Student: The target is a DUF4312 family protein from Erysipelotrichaceae: MYKPISNFMGNNMESTQVLKTKKMEVKVSISGNDFNDTVGKLFQCMRKEVFQEIGKPVIQMDTEEVYFDDVQKTEKTEKFLFVFMPRKKDYFTITARINVIVKYIDLE

The starting design is a 70-residue minibinder: DNIGRKRKIQLGERLVLRIRRDGDDPRGRPRYLARFYRPDGSYDAVSLPASRILAVIIAKVRAILEAAQQ

Structure prediction before any mutation:
Amino acid sequence: MYKPISNFMGNNMESTQVLKTKKMEVKVSISGNDFNDTVGKLFQCMRKEVFQEIGKPVIQMDTEEVYFDDVQKTEKTEKFLFVFMPRKKDYFTITARINVIVKYIDLE
Amino acid sequence: DNIGRKRKIQLGERLVLRIRRDGDDPRGRPRYLARFYRPDGSYDAVSLPASRILAVIIAKVRAILEAAQQ
């Protein structure tokens, strides 16, 4: 029995193939007083943005590339009249573009 | 008196980290190859378990930031 199956393009099996893959680029800018924490927060912020943009259960997120577009360090040095007690306060700002591959579950 | 000094340290327009899966360890856990490209296109490569990736990123970015200062 012949029929032109190529003309039937319906998604009749949506409930059986639900894993989707998306490539996305996330631009994140984050600041903080501790460099290690600030870098960690950069990736935490990236994950949050991916979750918000996808809006569905994410099962895998692979970071492919990170472009560190800007890394700033601001130092403050304090002086005192009688006793020199240098206080260095560092402030870091990191701006990056992060390319990720996201696998997620899409039931609709 | 507090004196604020601002030092902007730019890592360059093409400091790139690339990460890909690079097989598994003997217990079946994934390993990753991370490449840290310098602006001249040269790179350092390191094979890591997932649990070490963030720490290595932090160390490498700090080293590059420090090199850019001198």
């Amino acid at each position: 029995m012949y029929k032109p199956i190529s003309n039937f393009m319906g998604n009749n099996m949506e409930s059986t193939q639900v894993l989707k893959t998306k490539k996305m680029e996330v631009k994140v800018s984050i600041s903080g007083n501790d460099f290690n924490d600030t870098v960690g927060k950069l990736f935490q912020c990236m994950r949050k943005e991916v979750f918000q943009e996808i809006g569905k259960p994410v099962i895998q997120m692979d970071t492919e590339e990170v472009y560190f577009d800007d890394v700033q360090k601001t130092e403050k040095t304090e002086k005192f009249l009688f006793v020199f007690m240098p206080r260095k306060k560092d402030y870091f700002t990191i701006t990056a573009r992060i390319n990720v591959i996201v696998k997620y579950i899409d039931l609709e | 008196d507090n004196i604020g000094r601002k030092r902007k340290i730019q890592l360059g327009e093409r400091l790139v980290l690339r990460i890909r899966r690079d097989g598994d360890d003997p217990r079946g856990r994934p390993r990753y190859l991370a490449r840290f490209y310098r602006p001249d296109g040269s790179y350092d490569a390191v094979s890591l378990p997932a649990s070490r990736i963030l720490a290595v990123i932090i160390a490498k970015v700090r080293a590059i930031l420090e090199a850019a200062q001198q």

Where do they meet?

Tutor: The binder's first two strands run along the target's strand residues from Glu64 to Glu75. The binder's helix covers a hydrophobic patch that includes target Phe35, Val39, Phe43, Phe68 and Val71. All structures and effects on binding here are computed, not measured. Each candidate changes the reference, the best binder so far.

Student: Should I expect K8T to boost binding?

Tutor: Yes, a large boost is predicted, and this becomes the reference. On the first strand, Thr8 keeps lysine's contact with target Gln72 and adds a hydrogen bond to target Thr74. Threonine suits strands, and its hydroxyl probably helps secure this pairing.

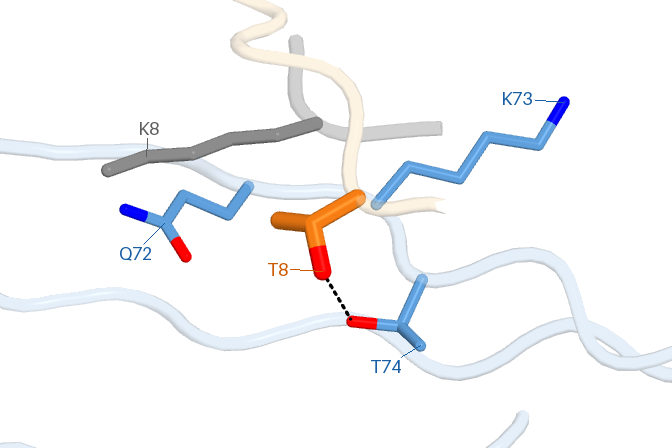
K8T beside target Gln72, Lys73 and Thr74, with the old side chain gray, the new one orange and target residues blue. Here and below, any dashes link polar atoms that lie close in one sampled model; the text counts only contacts that most of the models share.

Student: Suppose I9T, R14P and R62K were present. Would this become a poorer binder?

Tutor: No, a better one in the predictions, so all three are kept. Thr9 retains the backbone hydrogen bond to target Lys73, and loop residue Pro14, like arginine, only grazes the target. On the helix, Lys62 still touches target Phe35 but lacks arginine's hydrogen bond to Asn36 in this model. Contacts also shift elsewhere, so no single change earns the credit.

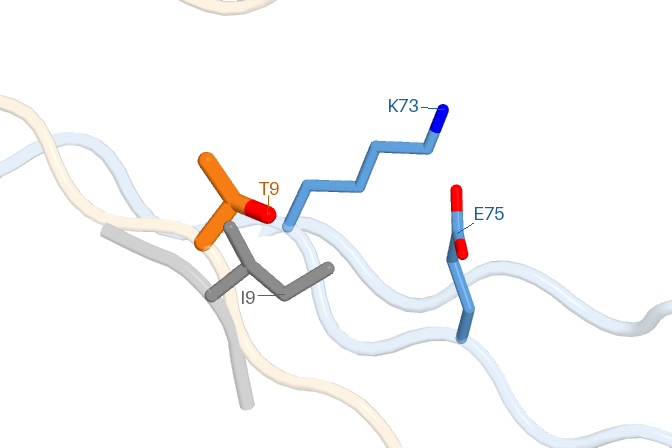
I9T with target Lys73 and Glu75.

Student: What does V16I do to affinity?

Tutor: Nothing meaningful; predicted affinity holds steady, and Val16 stays. Either branched side chain rests against target Tyr67 from the second strand, so the extra carbon seems to add little.

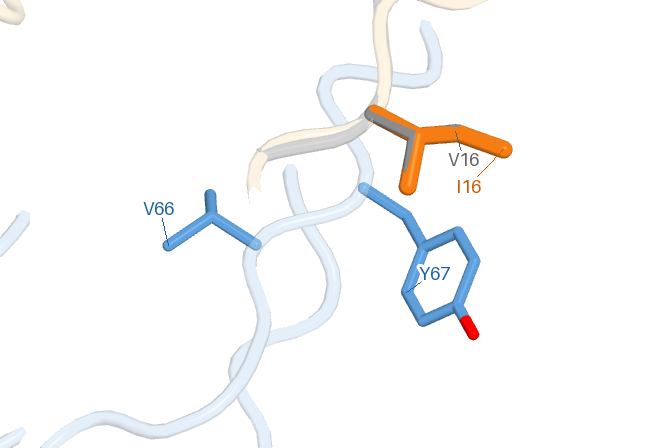
V16I with target Val66 and Tyr67.

Student: How would you describe the impact of R18M?

Tutor: Strongly negative, most likely, so it is dropped. Arg18, on the second strand, lies against target Glu65 and forms a salt bridge with it. Uncharged methionine loses both interactions and only brushes target Glu64. This acidic stretch appears to want a positive partner.

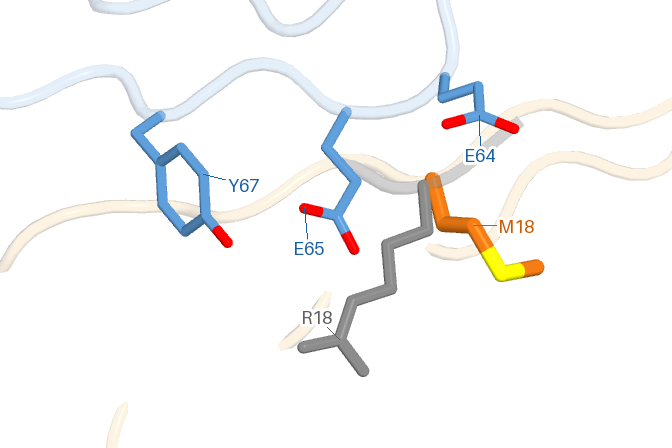
R18M with target Glu64, Glu65 and Tyr67.

Student: Classify the variant with R7N, Y32F and L65V as affinity-enhancing, affinity-reducing or neutral.

Tutor: Affinity-reducing, by a large predicted margin, and none is kept. Asn7 loses arginine's backbone hydrogen bond to target Glu75, and position 32, on the third strand, loses a marginal contact with target Asp62. On the helix, Leu65 reaches target Val71, Lys73 and Phe92, whereas the shorter valine reaches only Val71. Strand and helix may both contribute to the decline.

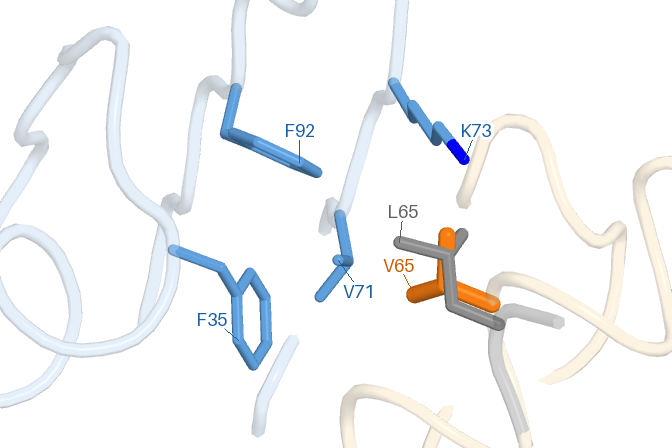
L65V with target Phe35, Val71, Lys73 and Phe92.

Student: Should I expect K6M with I19V to boost binding?

Tutor: No, expect a decline, so the reference stands. On the first strand, Met6 keeps the contact with target Thr74 and adds Lys76, while binder Arg7 gains a salt bridge to target Glu75. Val19 preserves the second strand's backbone bond to target Glu64. These contacts don't explain the loss.

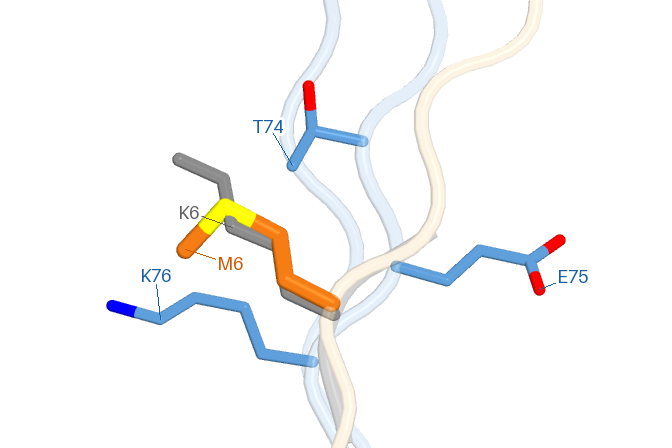
K6M with target Thr74, Glu75 and Lys76.

Student: Suppose L65D were present. Would this become a poorer binder?

Tutor: Yes, a far poorer one by prediction, and it is set aside. The complex cannot be modelled with confidence, so the new contacts are unknown. Plausibly, a short, charged aspartate is costly where leucine nestles against target Val71, Phe92 and Lys73.

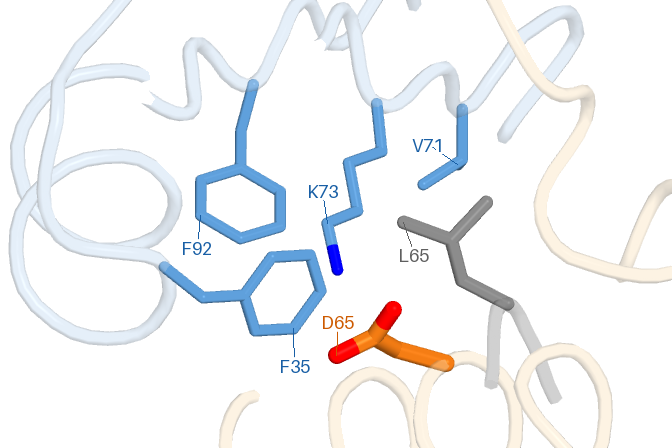
L65D with target Phe35, Val71, Lys73 and Phe92.

Student: What does I64E do to affinity?

Tutor: It raises predicted affinity, and Glu64 joins the binder's reference sequence. Neither side chain at this helix position touches the target consistently, so contacts offer no explanation. Glutamate might suit the helix surface of this arginine-rich binder, but that is conjecture.

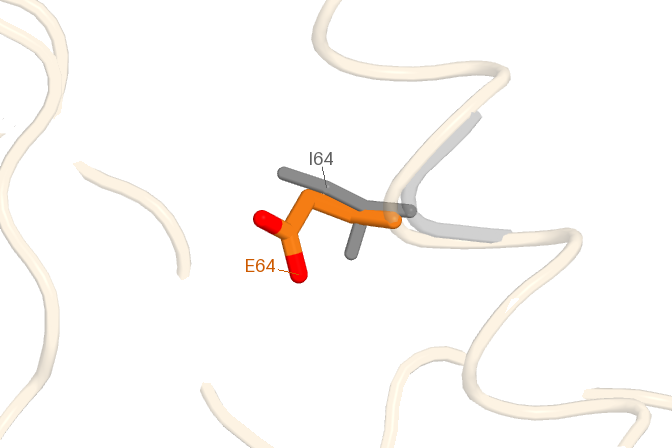
I64E, with no target residue close enough to be drawn.

Student: How would you describe the impact of I57T with I58M?

Tutor: Negligible, most likely, so both isoleucines stay. On the helix, Thr57 keeps target Phe68 but loses Phe43, and Met58 keeps target Asn36 and Val39 but loses Phe35. Binder Ile19 gains contact with target Thr63, which may compensate.

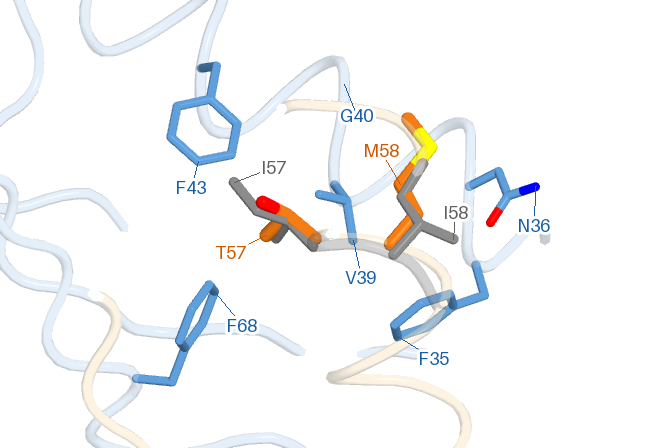
I57T and I58M with target Phe35, Asn36, Val39, Phe43 and Phe68.

Student: Classify the variant with K6E and V61L.

Tutor: Affinity-enhancing, as modelled, and it becomes the reference. Glu6 touches target Lys76 as well as Thr74, and an acid plausibly suits that lysine better than another positive charge does. On the helix, Leu61 keeps target Phe35 and Phe68 but gives up Val71. Binder Arg7 gains the salt bridge to target Glu75, and Leu65 trades target Phe92 for Phe35. Either change could be responsible.

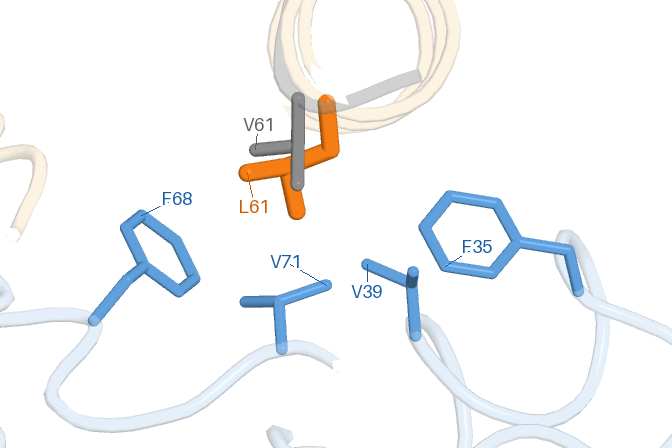
V61L with target Phe35, Val39, Phe68 and Val71.

Student: Should I expect Q10R with P49S to boost binding?

Tutor: No, expect no change, and neither is adopted. On the first strand, Arg10 replaces glutamine's hydrogen bond to target Asp70 with a salt bridge and still touches target Gln72. Loop position 49 has no lasting target contact either way.

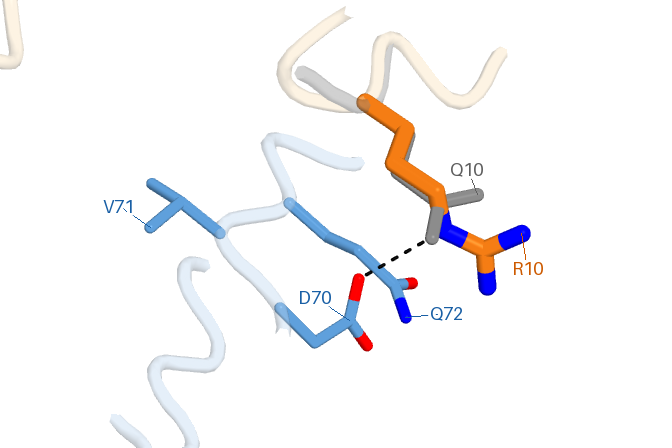
Q10R with target Asp70, Val71 and Gln72.

Student: Suppose E6I, R18Y and L54I were present. Would this become a poorer binder?

Tutor: Yes, the prediction is a poorer one, so the reference stays. Ile6 loses target Thr74, and Tyr18 forfeits the salt bridge to target Glu65. On the helix, Ile54 keeps target Phe43 but not Val39 or Gly40. The causes can't be separated, though the lost bridge echoes R18M.

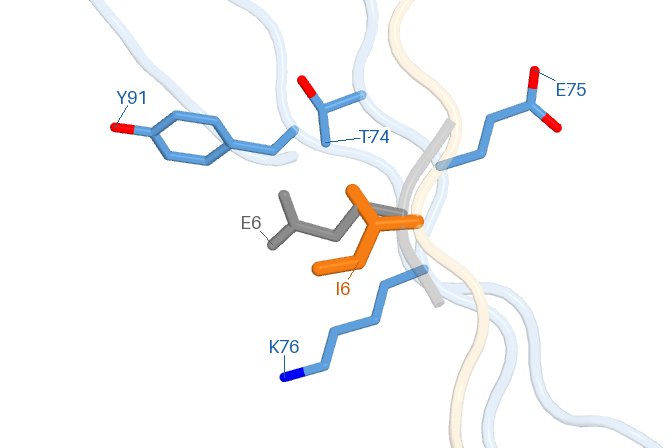
E6I with target Thr74, Glu75, Lys76 and Tyr91.

Student: What does Q10R alone do to affinity?

Tutor: Nothing meaningful is predicted, so Gln10 remains. Arginine forms the salt bridge to target Asp70 and also a hydrogen bond to target Gln72. Glutamine already engages both residues, and water may offset what the added charge offers.

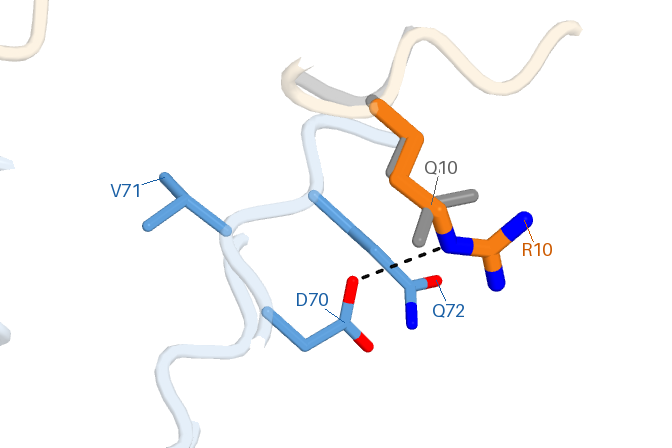
Q10R with target Asp70, Val71 and Gln72.

Student: How would you describe the impact of E6A, R7W and L65Y?

Tutor: Very negative, most likely, and all are discarded. Ala6 loses target Thr74. Trp7 still hydrogen-bonds to target Glu75 and removes a positive charge near target Lys88, but cannot form the salt bridge. Tyr65 keeps only target Lys73, losing Phe35 and Val71. Binder Arg5 and Gln69 also lose hydrogen bonds to the target, suggesting a wider loosening.

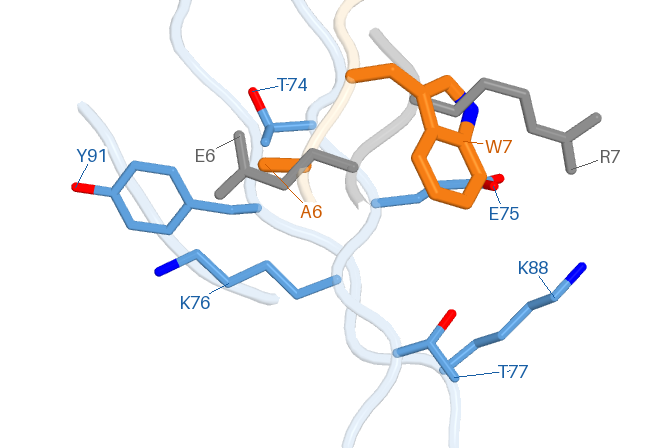
R7W and E6A with target Thr74, Glu75, Lys76 and Lys88.

Student: Classify the variant with I3D and L61F.

Tutor: Sharply affinity-reducing in the predictions, so it is not kept. Loop residue Ile3 leans on target Lys79, which aspartate hardly reaches. Phe61 adds target Val71 to its contacts, but binder Leu65 loses that residue, and Gln69 loses its hydrogen bond to target Glu75. The ring may crowd the helix, though I3D could also be responsible.

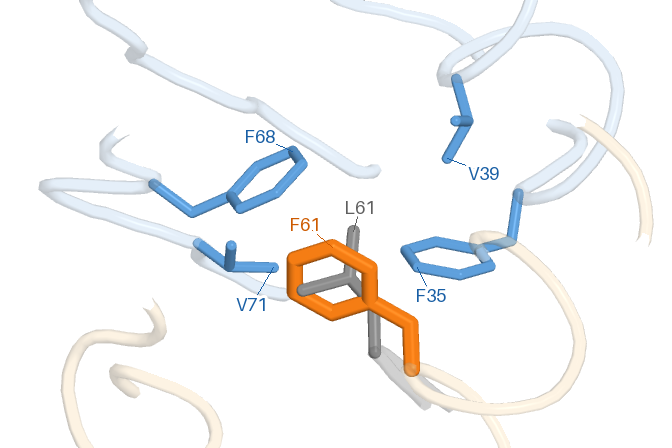
L61F with target Phe35, Val39, Phe68 and Val71.

Student: Should I expect R52Q to boost binding?

Tutor: No, expect no change, and Arg52 stays. Neither residue at this helix position makes steady contact with the target. Binder Arg7 loses its salt bridge to target Glu75, which suggests that this bridge is dispensable.

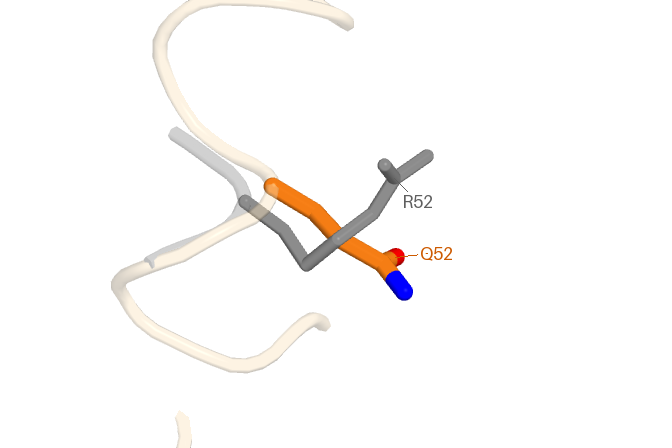
R52Q, with no target residue close enough to be drawn.

Student: Which design is best overall?

Tutor: The one carrying K6E, K8T, I9T, R14P, V61L, R62K and I64E. Its interface is confidently modelled, and it is predicted to bind far better than the start: DNIGRERTTQLGEPLVLRIRRDGDDPRGRPRYLARFYRPDGSYDAVSLPASRILAVIIAKLKAELEAAQQ

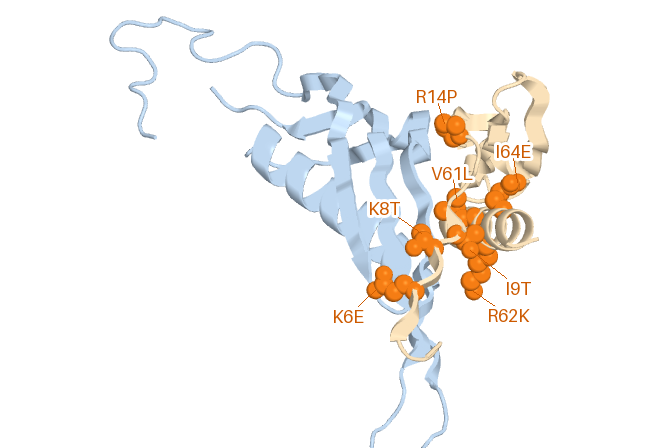
The final complex, with the target pale blue, the binder pale orange and the side chains that differ from the start as orange spheres.

Student: What does this target want from a binder?

Tutor: The predictions favor two strands paired with its backbone and a helix covering its hydrophobic patch. On the strands, the clearest preferences are a small hydroxyl-bearing residue, Thr8, beside target Thr74 and a long positive one, Arg18, beside target Glu65. Binder Glu6 near target Lys76 belongs to a favored pair, while positions 10 and 16 tolerate the alternatives tried.

On the helix, the predictions favor medium-sized aliphatic side chains at binder positions 54, 61 and 65, facing target Phe43, Phe68, Phe35 and Val71, with some latitude at 57 and 58. Binder Glu64 is favored despite making no steady contact. Avoid removing the charge at 18 or putting aspartate at 65. Be wary, too, of replacing Arg7, shortening Leu65, or placing aromatic rings at 61 or 65, although those changes fare badly only in combinations that leave the cause uncertain.